Researcher: A lysine on the target sits among three antibody heavy-chain loops, its charge paired with an aspartate. The target is a DNA-binding helix-turn-helix protein from Anaerococcus.

Target sequence: MIVIADNNIRVLRAMKNVSQKELAKAVGVSQQTISTAENTSRMSLTTAKKIADYFDVKIDDIFLNKNTILNVNN

Starting antibody Fv: VH: EVQLVQSGAEVKKPGESLKISCKGSGYTFTKKFIGWVRQMPGKGLEWMGIIDAGFSRARYSPSFQGQVTISADKSITTAYLQWSSLKASDTAMYYCARASIYMLLAFDYWGQGTLVTVSS VL: DIVMTQTPLSSPVTLGQPASISCRSSQSLEDMPGSFALSWLQQRPGQPPRLLIYKASERASGVPDRFSGSGAGTDFTLKISRVEAEDVGVYYCMQSRQDPWTFGGGTKVEIK

Co-folded model of the target and the binder:
């Protein structure tokens, strides 16, 4: 079994009823960037903030625990 | 201050159309949802549906799908509930309410209600 | 549809005494880990509903601390530690976990 990265992006998308493509357009990134973020929790701090702002939540609401690794080598 | 102000009471006959409004102020309209809730005289609350004000995309309870239209105009921060042909059974109080993802879509602010009376 | 069963239907209480209202759902309301899409509303006579509690236990802004929510999964409780005259009204639980969103049948709190 492959452990999926700990984040709430899929749940947040379901609440807002938006696809990855629609989220990508709204946030100003590629659909692949959203897919990677959703499936691996790997995203820049800028992308994480844009996603959080779009859903009107805090960045912490995107992640299930504090040990989720953000990509800091942008 | 967050406010939801609804249009005034309506007295209609069966078969007539109606569009009632809910104007939001004191917050960023496009970041929140507006839901519509029916309360028939002396009864409890019923969820009719909800609209994402940012995408103008509505979802409906199956009980109301095809019977009403929920819409929004973000340029005037207003949501609407609309009937093409009213029935006497539509006589009720109608509330709009704001929901946010942060609260897991609880309704945190409510309009004052619009009483719709449909009688021949 | 998620069925919300609320008890009691009526709760007459003496001023200053506690009240407890139960809400059970037919399915889990857990939306995010440890978070439940369950809210409590108060409707005073002749007024629109007002949010008291969201996420099962979080008090909404301006709600007195005599109101508290608890529970998890499918079993939730609203408590009023000391009922005041202004607390008269009908209380509803609501789930926003799954479409259609559904309400409990309501509990009328009144002073005896």

Modeller: HC and LC mark the binder's heavy and light chains, each numbered sequentially rather than by an antibody scheme. All structures and binding effects here are computed, and would need experiments to confirm them.

Researcher: How does the HC D52E mutant bind compared with the start, our first baseline?

Modeller: It is predicted to bind more weakly. HC Asp52, in CDR-H2, lies against that lysine, target Lys16, and forms a salt bridge with it. Glutamate keeps the charge and adds a methylene, but its position is too uncertain to explain the loss. Aspartate stays.

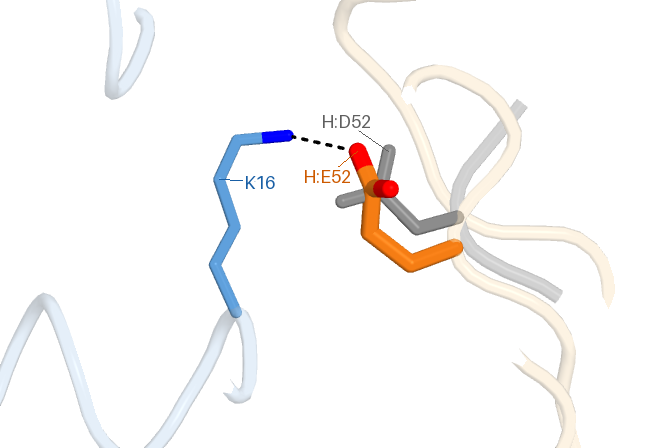
HC D52E beside target Lys16, with the old side chain in gray, the new one in orange and the target's residues in blue. Throughout, dashed lines are the polar contacts of just the one model drawn; the text goes by what most predictions agree on, which may be fewer bonds.

Researcher: How does HC K31R change binding?

Modeller: It is expected to erode binding. HC Lys31, in CDR-H1, rests against target Asp56. Arginine is also positive, with a broader tip, but it cannot be placed reliably, so the cause is unclear. The baseline keeps lysine.

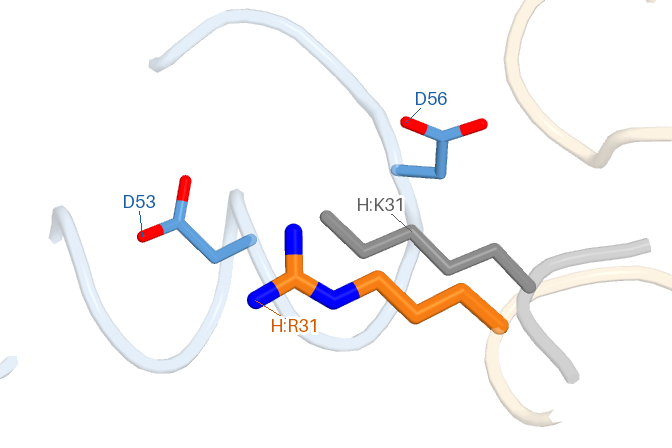
HC K31R with target Asp53 and Asp56.

Researcher: Does HC F55L strengthen, weaken or preserve binding?

Modeller: Strengthens it greatly, by this estimate. HC Phe55, in CDR-H2, presses against target Val18 and Tyr54, whereas leucine only grazes those two and Lys16. Elsewhere, HC Tyr102 gains contact with target Val57, while HC Asp52 and HC Arg59 lose their packing against target Lys16 and Asn17, respectively. A smaller, nonaromatic side chain may let the loops settle better, though the contacts alone don't explain so large a gain. This mutant becomes the baseline.

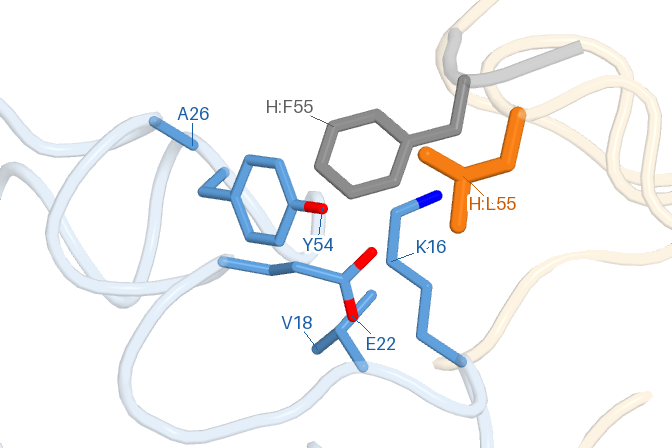
HC F55L with target Lys16, Val18, Glu22 and Tyr54.

Researcher: How does HC I101V compare with that baseline?

Modeller: It binds more weakly in the prediction. HC Ile101, in CDR-H3, nestles against target Met15, Lys16 and Val57. Valine reaches the same residues, but with one carbon fewer it probably fills the space less well. Isoleucine stays.

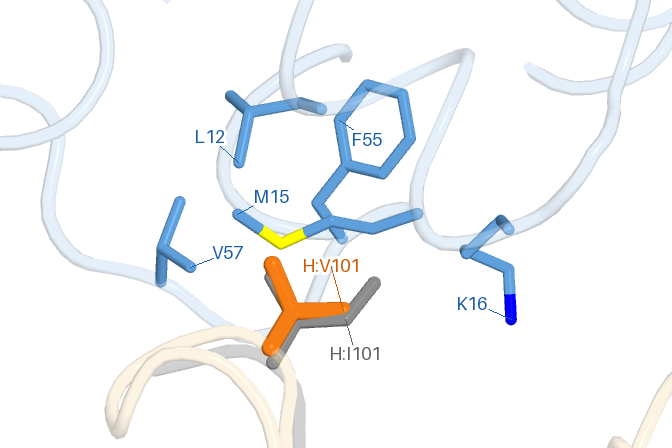
HC I101V with target Leu12, Met15, Lys16, Phe55 and Val57.

Researcher: What does the HC Y102G replacement do?

Modeller: It boosts predicted binding. HC Tyr102, in CDR-H3, leans on target Val57, while glycine only brushes target Asp56 and Val57. Since less contact fares better, the ring may cost more to accommodate than it contributes, or glycine may allow a better loop shape. Glycine is carried forward.

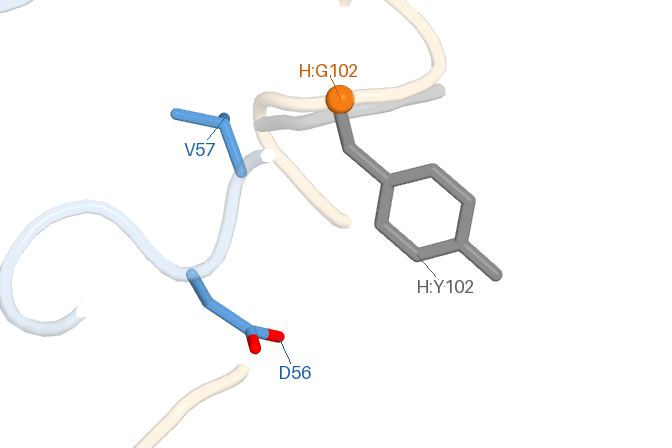
HC Y102G with target Asp56 and Val57.

Researcher: What is your best estimate for LC D31R?

Modeller: It strengthens binding, by this estimate. LC Asp31, in CDR-L1, scarcely reaches target Val11 and Met15, whereas arginine lies against both. No salt bridge appears, so the benefit plausibly comes from its longer hydrocarbon stem covering this hydrophobic helix face, which suits a short carboxylate poorly. Arginine joins the baseline.

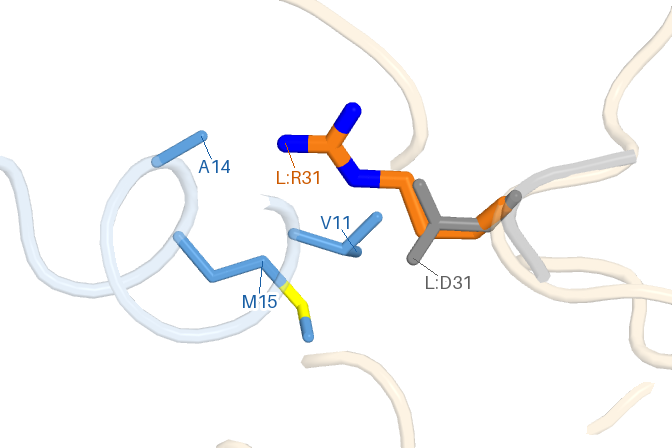
LC D31R with target Val11, Ala14 and Met15.

Researcher: How does the HC D52Y mutant bind?

Modeller: Far more weakly than the baseline, as modelled. Tyrosine touches target Lys16 and hydrogen-bonds to it, but the aspartate's salt bridge is gone. HC Leu55, which rests against target Lys16 in the current baseline, loses that contact too. A bulky neutral ring seems a poor substitute for a compact negative charge, so aspartate remains.

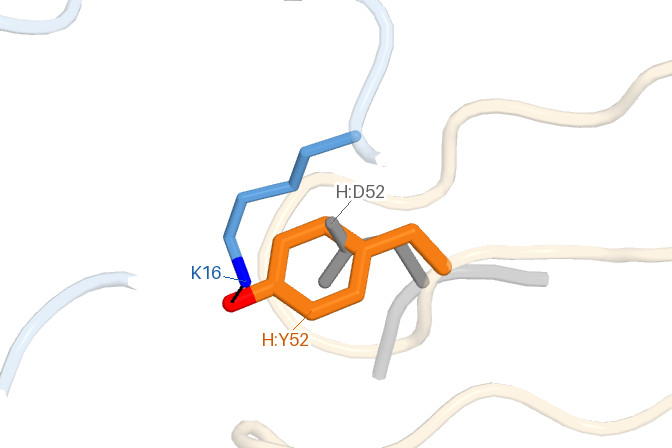
HC D52Y with target Lys16.

Researcher: How does HC L55R affect binding?

Modeller: It leaves predicted binding about as it is. Arginine trades leucine's packing against target Lys16 for hydrogen bonds to the target backbone at Lys16 and Asn17, contact with Val18 and a salt bridge to Glu22. The cost of ordering a flexible charged side chain and stripping its water may cancel those gains. Leucine stays.

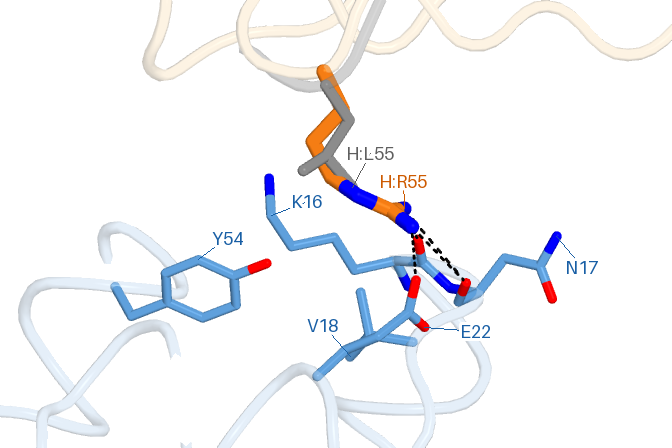
HC L55R with target Lys16, Asn17, Val18, Glu22 and Tyr54.

Researcher: Would HC I101L strengthen, weaken or preserve binding?

Modeller: Roughly preserves it, by this estimate. Leucine keeps isoleucine's contacts with target Met15 and Lys16, and exchanges target Val57 for Leu12 and Phe55. This largely hydrophobic patch apparently accepts the same volume with different branching. The baseline is unchanged.

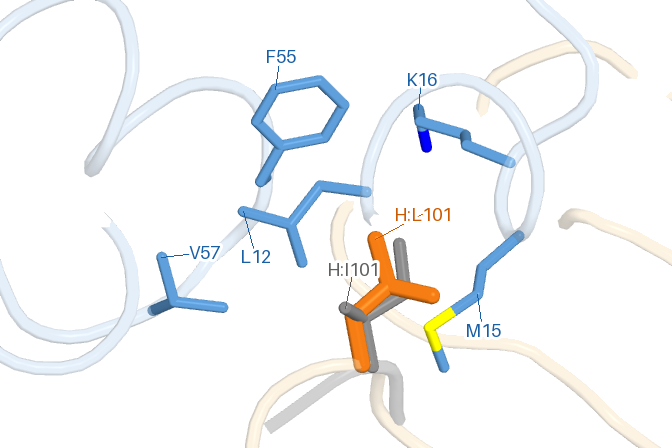
HC I101L with target Leu12, Met15, Lys16, Phe55 and Val57.

Researcher: How does LC D99E compare?

Modeller: It is predicted to bind much as the baseline does. Neither aspartate nor glutamate at this CDR-L3 position makes lasting contact with the target, which probably explains why the added length matters little. Aspartate is retained.

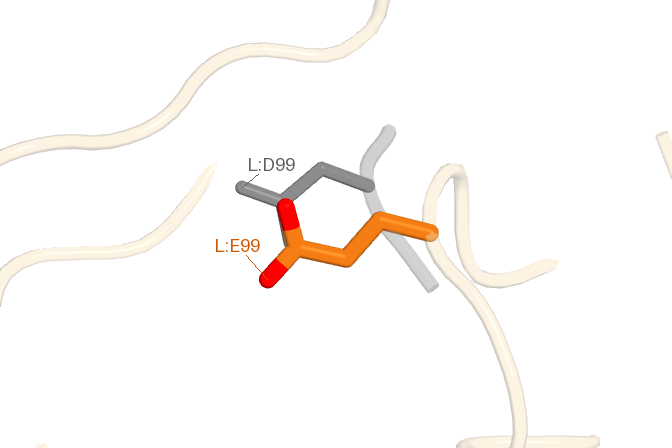
LC D99E, with no target residue near enough to be drawn.

Researcher: What does HC I101Y do to binding?

Modeller: It sharply erodes computed binding. Isoleucine fits against target Met15, Lys16 and Val57, while tyrosine has no dependable modelled position. Its ring and hydroxyl may be too large or too polar for the patch, but that is inference. Isoleucine stays.

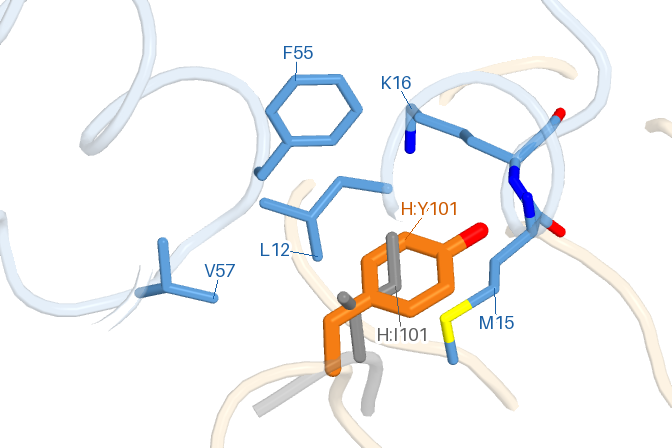
HC I101Y with target Leu12, Met15, Lys16, Phe55 and Val57.

Researcher: And your estimate for HC D52E, now on the current baseline?

Modeller: It weakens binding, by this estimate. Here glutamate keeps the salt bridge to target Lys16 and also lies against it. HC Ile101 gains contact with target Phe55, but HC Leu55 loses its contact with target Lys16. The extra length may disturb the fit around the lysine, suggesting that charge alone is not enough. Aspartate stays.

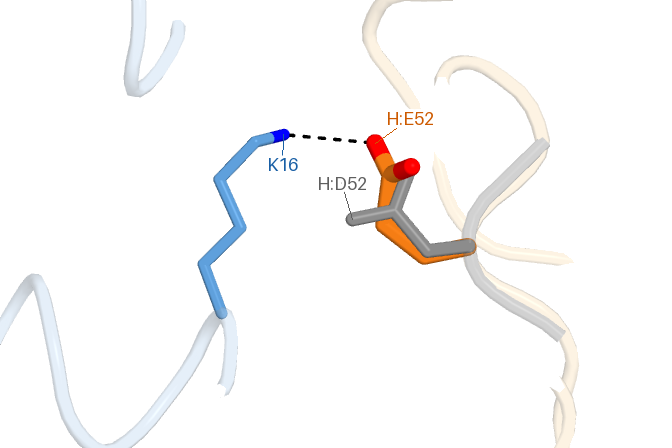
HC D52E with target Lys16.

Researcher: How does the HC F33E mutant bind?

Modeller: Much more weakly than the baseline, according to the prediction. HC Phe33, in CDR-H1, lies against target Lys16. Glutamate only skims target Met15 and Lys16 and forms no salt bridge. It probably gives up packing while bringing an unpaired charge into the interface. Phenylalanine is kept.

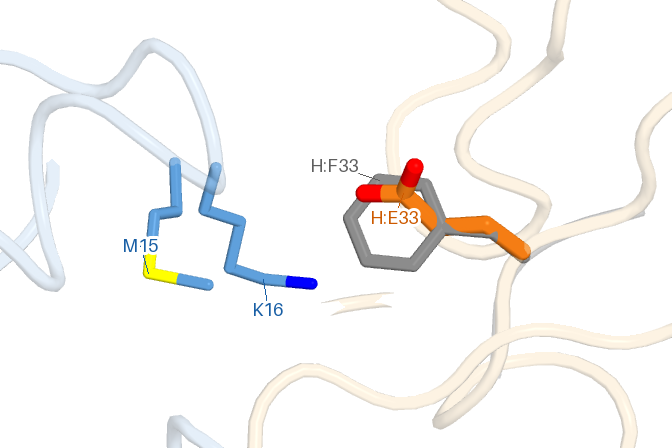
HC F33E with target Met15 and Lys16.

Researcher: What is the effect of the HC F33Q replacement?

Modeller: It is expected to leave binding essentially unchanged. The ring's packing against target Lys16 gives way to a hydrogen bond with the backbone of target Met15, which may compensate. Glutamine is about the size of glutamate but neutral, suggesting that glutamate's penalty owes more to its charge than to the missing ring. The baseline keeps phenylalanine.

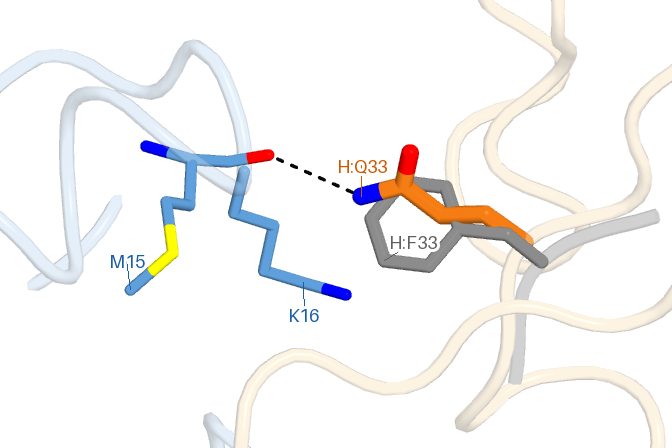
HC F33Q with target Met15 and Lys16.

Researcher: Does HC L55W strengthen, weaken or preserve binding?

Modeller: Weakens it, by this estimate. Tryptophan loses leucine's contact with target Lys16, instead meeting target Val18 and Glu22 and hydrogen-bonding to Tyr54. Both phenylalanine and tryptophan fare worse than leucine while arginine matches it, so rigid aromatic bulk seems more troublesome here than length. Leucine stays.

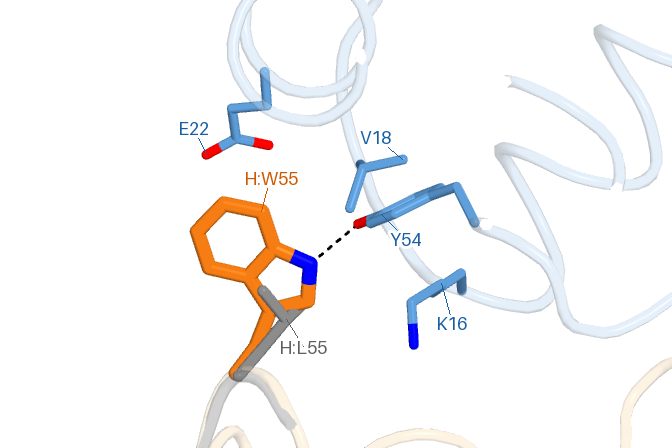
HC L55W with target Lys16, Val18, Glu22 and Tyr54.

Researcher: Which design ranks best overall?

Modeller: The one combining HC F55L, HC Y102G and LC D31R. It is predicted to bind far better than the start, and its interface is modelled with confidence.

Final sequence: VH: EVQLVQSGAEVKKPGESLKISCKGSGYTFTKKFIGWVRQMPGKGLEWMGIIDAGLSRARYSPSFQGQVTISADKSITTAYLQWSSLKASDTAMYYCARASIGMLLAFDYWGQGTLVTVSS VL: DIVMTQTPLSSPVTLGQPASISCRSSQSLERMPGSFALSWLQQRPGQPPRLLIYKASERASGVPDRFSGSGAGTDFTLKISRVEAEDVGVYYCMQSRQDPWTFGGGTKVEIK

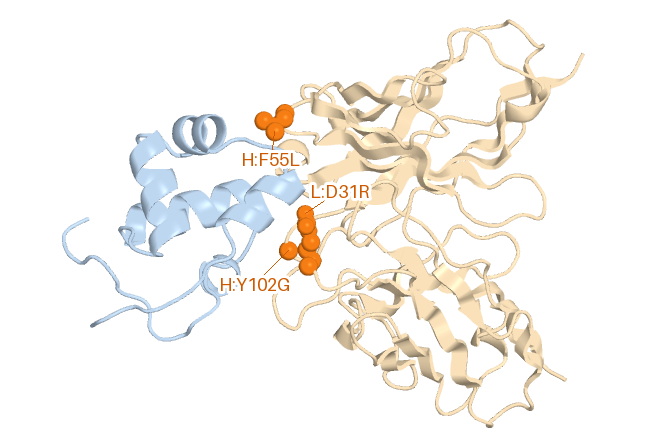
The whole final complex, with the target in pale blue, the binder in pale orange and the side chains that differ from the start as orange spheres.

Researcher: What does this target want from a binder?

Modeller: The predictions favor a close fit around target Lys16 and Met15. For the lysine, that means a short acid, HC Asp52, flanked by HC Phe33 and HC Leu55, with glutamine tolerated at HC 33 and arginine at HC 55. For the methionine and its hydrophobic neighbors, it means isoleucine or leucine at HC 101, supported by HC Leu104, HC Leu105 and LC Arg31, with glycine preferred to tyrosine at HC 102.

Around that center, HC Lys31, Lys32 and Arg57 pair with target Asp53, Asp56 and Glu22, respectively. LC Met32 covers target Asn8, Val11 and Leu12, and LC Pro33 meets target Leu64. Of these outer positions only HC 31 is varied, and lysine is favored over arginine.

The predictions argue against glutamate or tyrosine at HC 52, glutamate at HC 33, aromatic rings at HC 55, and valine or tyrosine at HC 101. They favor side chains whose size and charge fit the site over those that simply add contacts.